# Mutating a nanobody against a Nitrincola invasion associated locus B protein

The target was an invasion associated locus B family protein from Nitrincola.

Target sequence: MIKMNILRSSLLLTLFLSSVTFAQTPQTTAYQDWVGICAEVQGQERCEIQQVLNMENEQGNTRLLRATVSKLDNQLIMQLLMPLGLDVRPGVVMQVDEGEEFSAPFLTCVQEGCLVAIPLDESRLTALRSGSVAKVGFRPFNTDQTLVLELSLMGFTRASQTVK

Starting nanobody, numbered sequentially along the chain: EVQLVESGGGLVQAGGSLRLFCAASGFTTSSYSMAWLRQAPGKRREWVATISRRGSTYYADSVKDRFTISRDNAKNTVSLQMNSLKPEDTAIYFCARTPPIVAIGSDEGYPYWGQGTQVTVSS

The predicted pose of the binder on its target:
Amino acid sequence: MIKMNILRSSLLLTLFLSSVTFAQTPQTTAYQDWVGICAEVQGQERCEIQQVLNMENEQGNTRLLRATVSKLDNQLIMQLLMPLGLDVRPGVVMQVDEGEEFSAPFLTCVQEGCLVAIPLDESRLTALRSGSVAKVGFRPFNTDQTLVLELSLMGFTRASQTVK
Amino acid sequence: EVQLVESGGGLVQAGGSLRLFCAASGFTTSSYSMAWLRQAPGKRREWVATISRRGSTYYADSVKDRFTISRDNAKNTVSLQMNSLKPEDTAIYFCARTPPIVAIGSDEGYPYWGQGTQVTVSS
């Protein structure tokens, strides 16, 4: 009588462990030189924008910079993914056209590159929306040379208005 | 295969003007940032001017407002207009291709450059 109760419990546990996960496919929209990327996350639509700068050389295609604008706590943040091998001590300097320069420190470096986070307050966002080029200045490690990457601001106004 | 050939150098009196040319072959100058560098006798090579892929121009403080860098896409050339020349501008001038990034300061990060053209400014 004791051995028959074990068989009834084992059959109930094996039939109900399946879960179904739905993958979400991001929607992309081009805004001239900026790309909007929207996806559903936990039932909420989230949108960011990005621009990628690449260098074509004899060794193939190398990413020099990825700029991403997203929203965090009701504020727009621009993240710059910079190459490895930089002097991180001075950070980066940004300038829209011939406007005011400002600097931002590196946050961290990962395998993909070094990250900078730039809060876009009203002044910075206005400059980006009215400008043509955002210049990003940085220094390779062990050089006195300053390098400048140029982000196009063509389409930035429309693209940045979609961030949520 | 990539080649840069500078021309237009010569002897000029102080206060005069000169225009340098850089003829490029093996690539399209509009796909790159292009720079002028110079080297005076006994001195380190120094950066003079850069024109970016997007047409933005950058100048060393010593030449700002006197020199103008420009690009002619139809001829695949870059030029440097040099006005109000001073004896201190005497140097060999080199055209260089950079990555599609602008280099400011030193000559590092210029994998391709020409043989140079001599500019001599007499007092």

All the structures and binding effects described here were computed predictions, and none was measured in a laboratory.

## Round 1: Y58E/V102M

Two nanobody residues changed together. Y58 in CDR2 had rested against target K135 and hydrogen-bonded to E150, while V102 in CDR3 had packed against target V148 and paired with its backbone. Under Y58E/V102M, predicted binding was worse, and the starting design was kept. The variant could not be placed reliably. A glutamate near target E150 might have been repelled, but the effects of the two mutations could not be separated.

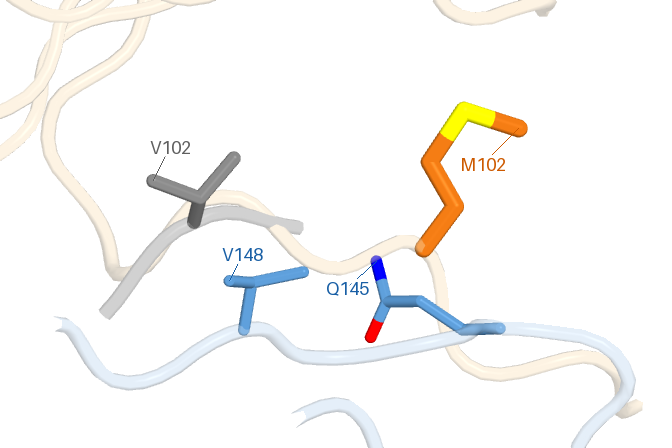
V102M overlaid on the earlier pose near target Q145 and V148, with the old side chain gray, the new one orange and target residues blue. Only one of the repeated predictions is pictured each time, with dashes for its possible hydrogen bonds; the text goes by what most predictions agree on, which may be fewer bonds.

## Round 2: S56R/V102W

The binder's S56, in CDR2, had also hydrogen-bonded to target E150, and V102 had lain along the target strand at V148. When S56R/V102W was introduced, the modelled complex was weaker, so both mutations were dropped. No dependable binding geometry emerged. Both replacements were much larger, and either could have crowded the interface.

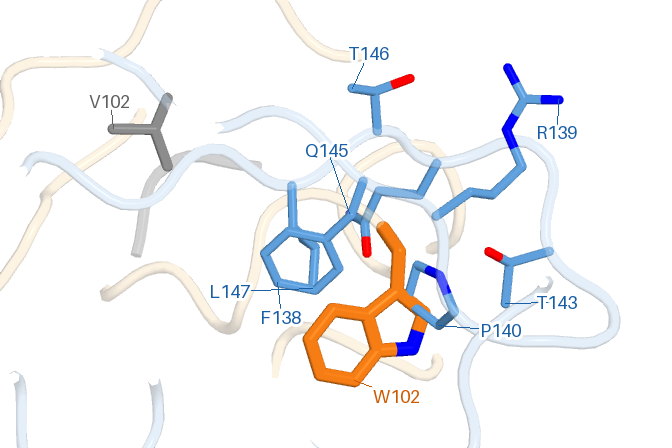
V102W superimposed on the earlier pose, with target residues including F138, P140, Q145 and L147.

## Round 3: P100R

P100 in the binder's CDR3 had packed against target M55. In the P100R variant, the predicted interaction was weakened, and the starting design stayed ahead. The mutation exchanged a rigid ring for a long, charged side chain, but the pose was too uncertain for contacts to explain the result.

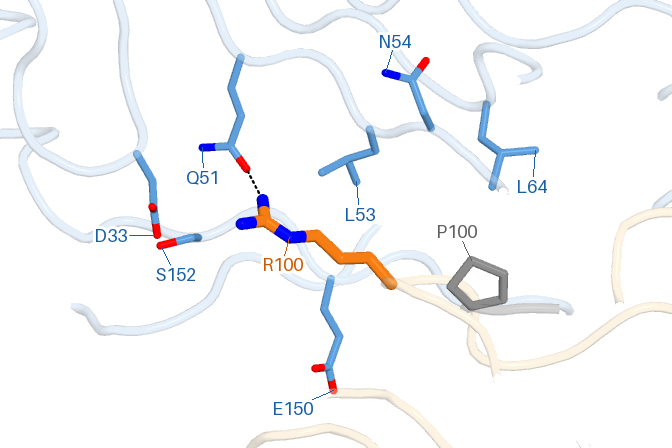
P100R, with target residues including L53, N54 and L64.

## Round 4: S52G

The binder's S52 was another CDR2 residue hydrogen-bonded to target E150. Under S52G, computed binding was worse than for the starting design, and the serine stayed. The nanobody had no well-defined position on the target. Glycine lacks a hydroxyl, so a lost bond to the carboxylate was a plausible cause.

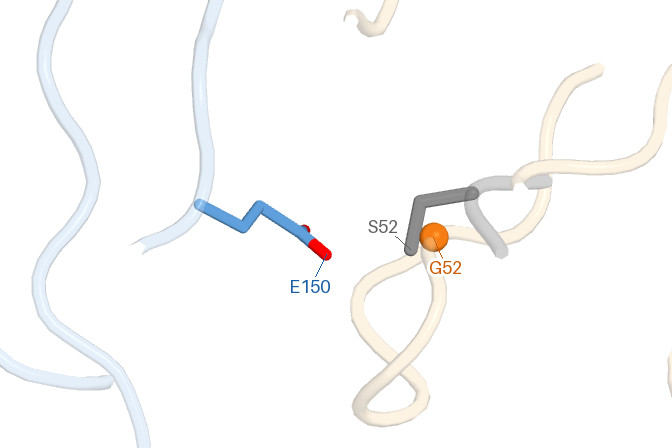
S52G beside target E150.

## Round 5: S52N

The same binder serine, with its bond to target E150, was next changed to asparagine. With S52N introduced, the predicted complex was weaker, and the mutation was discarded. Its contacts could not be read with confidence. An amide can donate hydrogen bonds too, which suggested that serine's size and geometry mattered as well as its polarity.

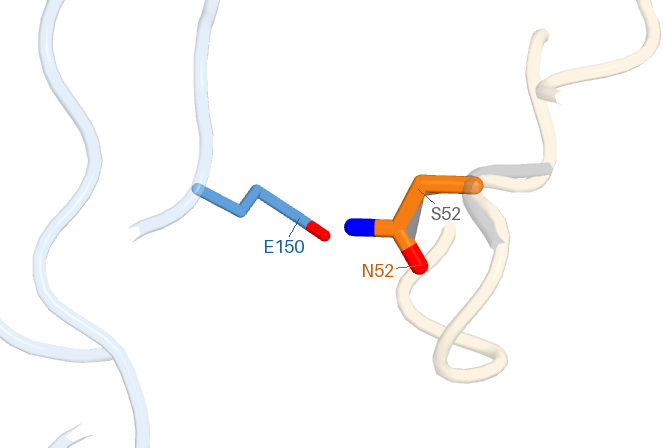
S52N laid onto the earlier pose next to target E150.

## Round 6: Y32I

Y32 in the binder's CDR1 had only grazed target E56. In the Y32I variant, the modelled interaction was weakened, leaving the starting design in place. There was no trustworthy pose, and so marginal a contact did not explain the loss. The aromatic ring may have helped support the nanobody's own loops.

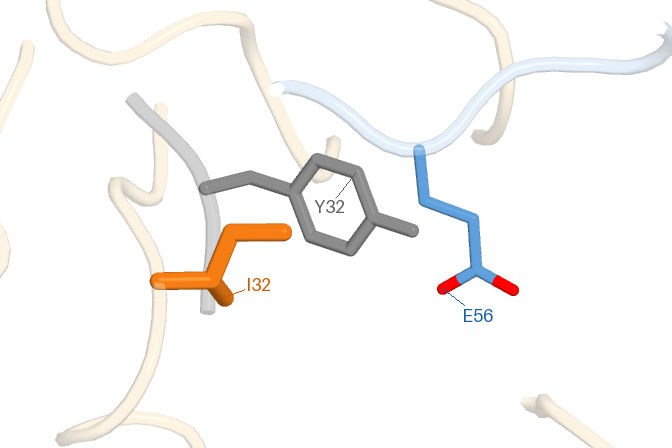
Y32I with target E56.

## Round 7: Y58L

The binder's Y58, which had contacted both K135 and E150 on the target, was now mutated alone. Under Y58L, binding was predicted to be worse, and the tyrosine was retained. The variant's placement was uncertain. Leucine could not hydrogen-bond to the glutamate, and it probably covered the lysine's aliphatic stem less well than a flat ring.

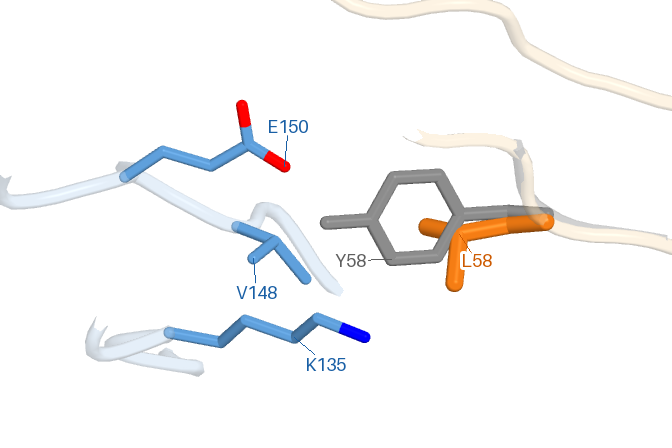
Y58L overlaid on the earlier pose, with target K135, V148 and E150.

## Round 8: R54S

R54 in the binder's CDR2 had leaned on target S152. When R54S was introduced, the computed complex was weaker, so the starting design remained the best design so far. No reliable arrangement was found. Serine may have been too short to reach the surface that arginine had covered.

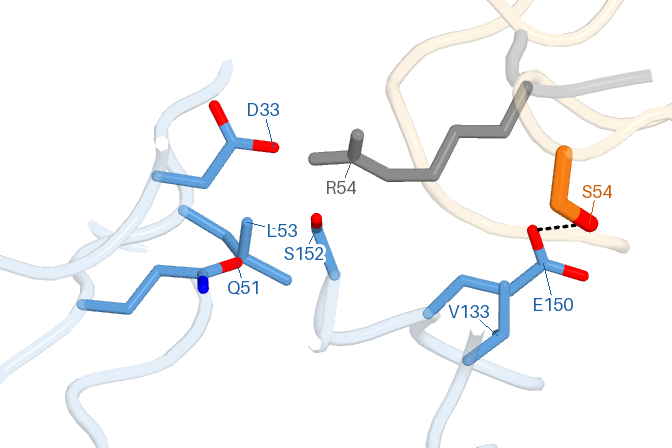
R54S, with target residues including D33, V133, E150 and S152.

## Round 9: P99N

P99 in the binder's CDR3 had sat against target M55. In the P99N variant, the predicted interaction was strengthened, and this became the best design so far. The asparagine only brushed M55, so its own contacts did not account for the gain. Removing one of two consecutive prolines may have let the loop settle more favorably.

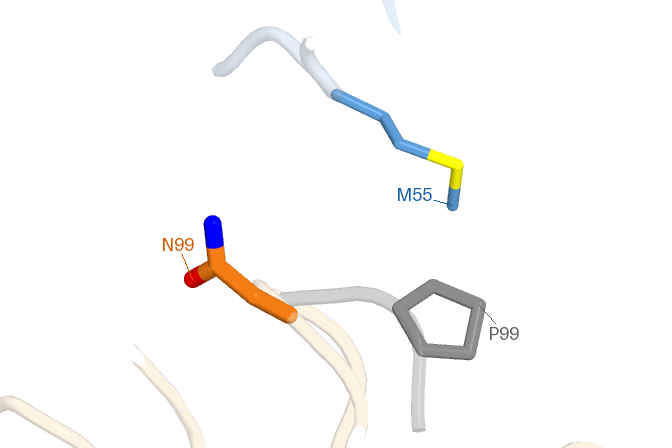
P99N next to target M55.

## Round 10: S52H

With P99N carried forward, histidine replaced the binder's S52, a hydrogen-bond partner of target E150. Under S52H, predicted binding was far worse, and the mutation was rejected. The complex had no dependable geometry. Taken with the glycine and asparagine results, this suggested a site that needed a hydroxyl and had little room for more.

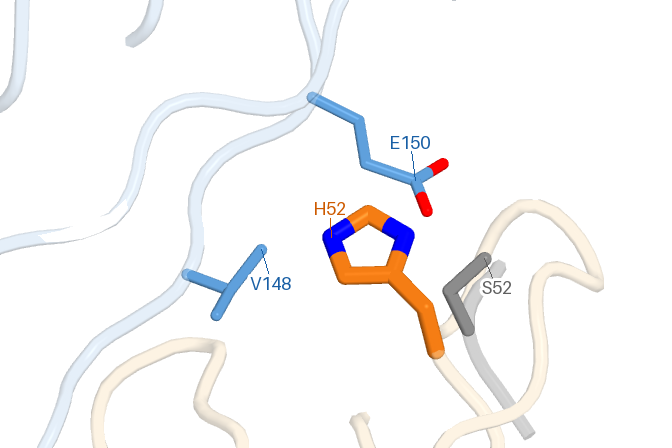
S52H near target V148 and E150.

## Round 11: Y58V

In the P99N design, the binder's Y58 had lain across target K135 and V148 while hydrogen-bonding to E150. Once Y58V was introduced, the modelled complex was much weaker, and Y58 stayed. New contacts could not be assigned reliably. Like leucine, valine lacked both ring and hydroxyl, so hydrophobicity alone appeared insufficient here.

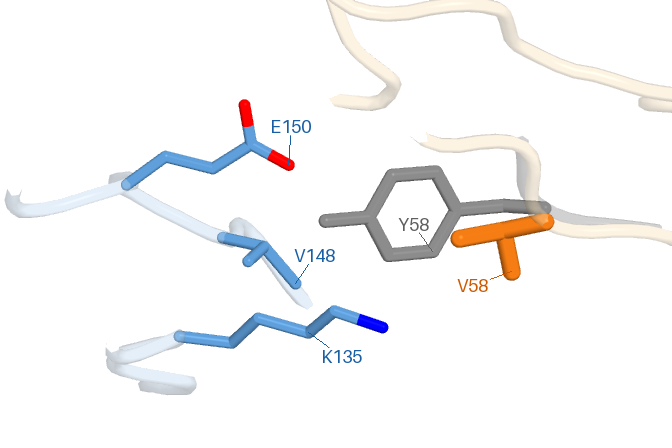
Y58V superimposed on the earlier pose beside target K135, V148 and E150.

## Round 12: S56A

The binder's S56 had hydrogen-bonded to target E150, and alanine removed just its hydroxyl. In the S56A variant, the computed interaction was greatly weakened, so the P99N design was kept. The pose was poorly defined. So large an effect from so small a change suggested that the hydroxyl helped hold CDR2 in this arrangement on the glutamate.

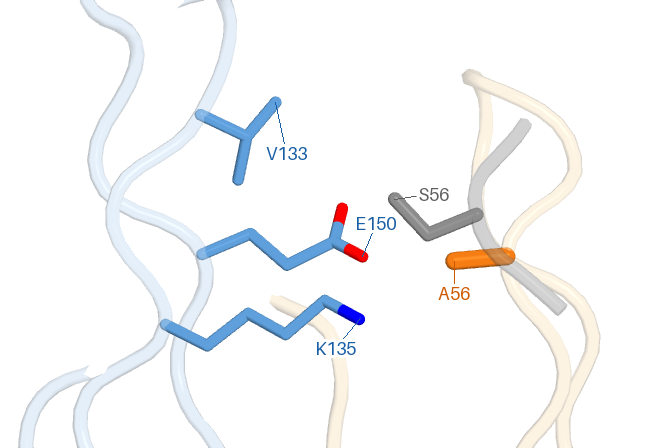
S56A with target V133, K135 and E150.

## Round 13: P100F

In the best design so far, the binder's P100 had touched target N54, M55 and L64. Under P100F, predicted binding was essentially unaffected, and the mutation was not carried forward.

The phenylalanine settled against target L64, L147 and L149, and the nanobody shifted. Binder Y32 gained a hydrogen bond to target E56, binder N99 gained one to the backbone of target N54, and binder R54 moved from target S152 to M154. Meanwhile, binder S56 lost its bond to target E150, and binder I101 came off target L147. The gains and losses apparently cancelled, implying that the S56 bond could be compensated for in a different pose.

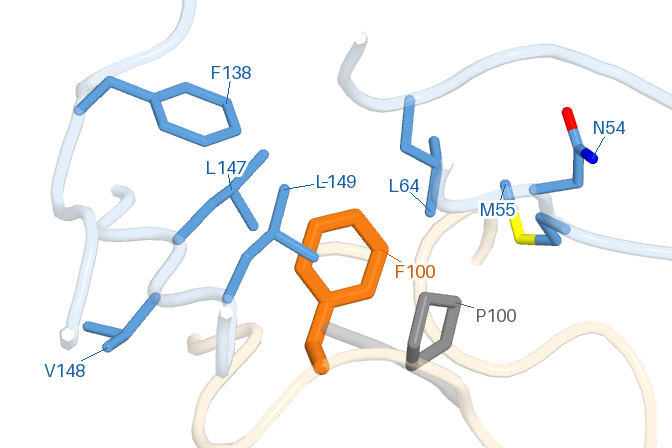
P100F among target residues including M55, L64, L147 and L149.

## Round 14: R54H/V102I

In the P99N design, the binder's R54 had formed a salt bridge with target D33 and packed against V133 and S152. Binder V102 had paired with the backbone of target V148. When R54H/V102I was introduced, the predicted complex was far tighter, and both mutations joined P99N in the best design so far.

H54 gave up the salt bridge, kept the packing on target V133 and S152, and added a hydrogen bond to E150. I102 preserved the backbone pairing and also packed against target E150. Enclosing that glutamate more fully was a plausible reason for the gain, although neither mutation was tested alone.

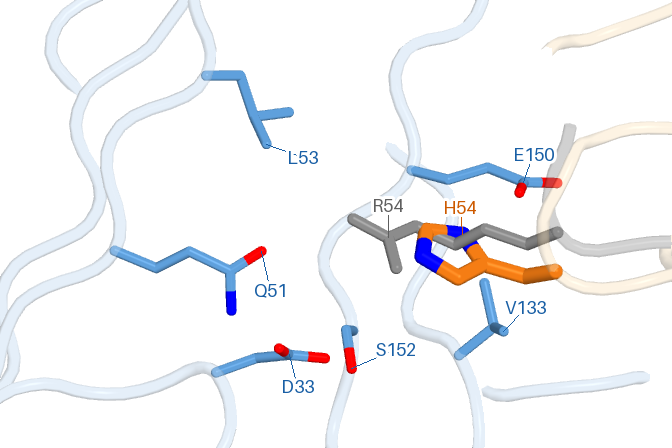
R54H, with target residues including D33, V133, E150 and S152.

## Round 15: H54A

The binder's H54 had covered target V133 and S152 and hydrogen-bonded to E150. In the H54A variant, the modelled interaction was sharply weakened, and histidine was retained.

Alanine made only glancing contact with target V133 and E150, and the pose moved. In CDR3, P100 lost target L64, I101 lost target L147, and I104 lost its backbone bond to target T146. The histidine therefore seemed to help position the whole nanobody.

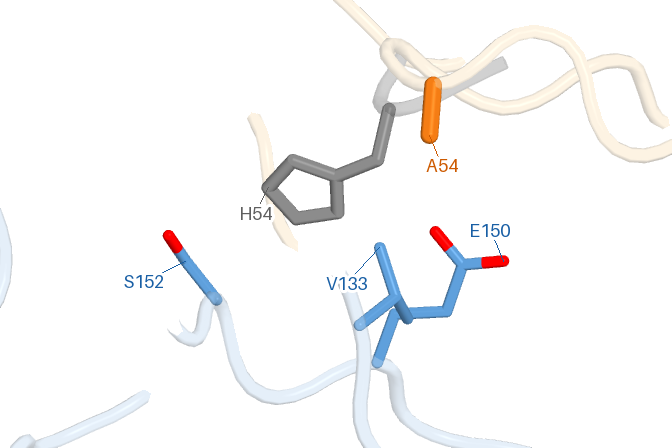
H54A beside target V133, E150 and S152.

## Round 16: I102L

The binder's I102 had bonded backbone to backbone with target V148 and rested on E150. Under I102L, computed binding was much worse, so isoleucine stayed.

Leucine merely skimmed target V148 and L149, the backbone bond was gone, and binder H54 lost its contact with target S152. Because the two side chains are isomers, shape was the likely cause. Valine and isoleucine both branch at the beta carbon, which favors the extended backbone needed to pair with a strand.

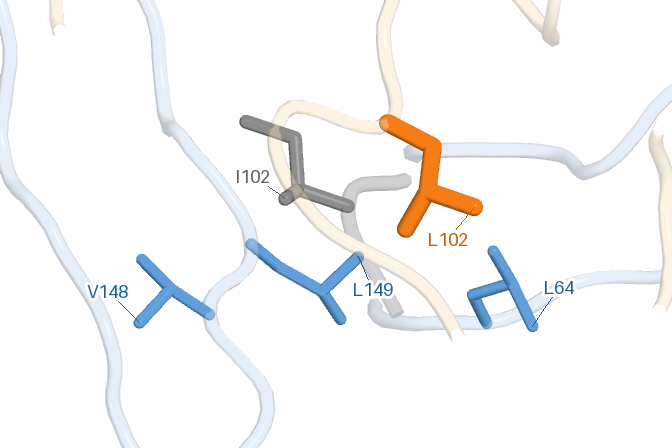
I102L with target L64, V148 and L149, showing the previous binder laid onto the new pose.

## Round 17: P100R

The mutation from round 3 was now made in the R54H/P99N/V102I design, where binder P100 had packed against target M55 and L64. When P100R was introduced here, the predicted complex was tighter, and the mutation was kept.

R100 lay along target L53 and L64, hydrogen-bonded to the backbone of N54 and formed a salt bridge with E56. Its aliphatic stem and charged tip appeared to suit a hydrophobic patch with an acidic rim. The reversal from round 3 pointed to the intervening mutations. The neighboring N99 might have freed the loop, but its role was not isolated.

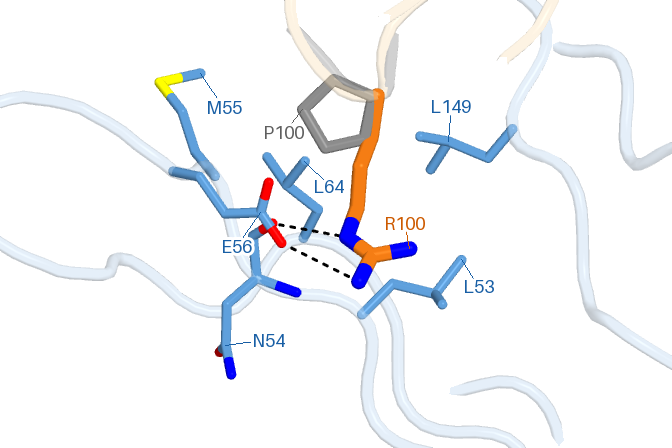
P100R among target L53, N54, M55, E56, L64 and L149.

## The resulting design

The best design overall was R54H/P99N/P100R/V102I. It was predicted to bind far better than the starting nanobody, and its interface was modelled with confidence.

Final sequence: EVQLVESGGGLVQAGGSLRLFCAASGFTTSSYSMAWLRQAPGKRREWVATISRHGSTYYADSVKDRFTISRDNAKNTVSLQMNSLKPEDTAIYFCARTNRIIAIGSDEGYPYWGQGTQVTVSS

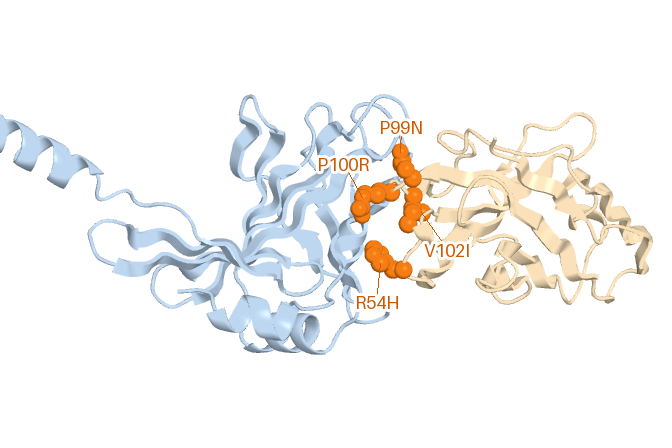
The whole final complex, with the target pale blue, the binder pale orange and the side chains that differ from the start as orange spheres.

## What this target wants from a binder

The predictions favored a cluster of hydrogen-bond donors around target E150, supplied by CDR2 residues S52, H54, S56 and Y58. Small hydroxyl side chains did best at 52 and 56. Polar rings served at 54 and 58, where histidine also covered target V133 and S152, and tyrosine covered target K135 and V148.

In CDR3, they favored an extended, beta-branched hydrophobic stretch. Binder I102 and I104 paired with the backbones of target V148 and T146, respectively. Beside them, binder I101 packed against target M55, L64 and L147, and binder S106 hydrogen-bonded to target Q145. Asparagine was preferred to proline at binder position 99. Arginine at 100 reached target E56, but it helped only in the design that already carried the other three mutations.

The predictions argued against replacing the binder's hydroxyl-bearing residues at 52, 56 and 58, shrinking position 54, or putting isoleucine at 32. Leucine at 102 was also one to avoid, since even that conservative exchange cost the modelled backbone bond to the target strand.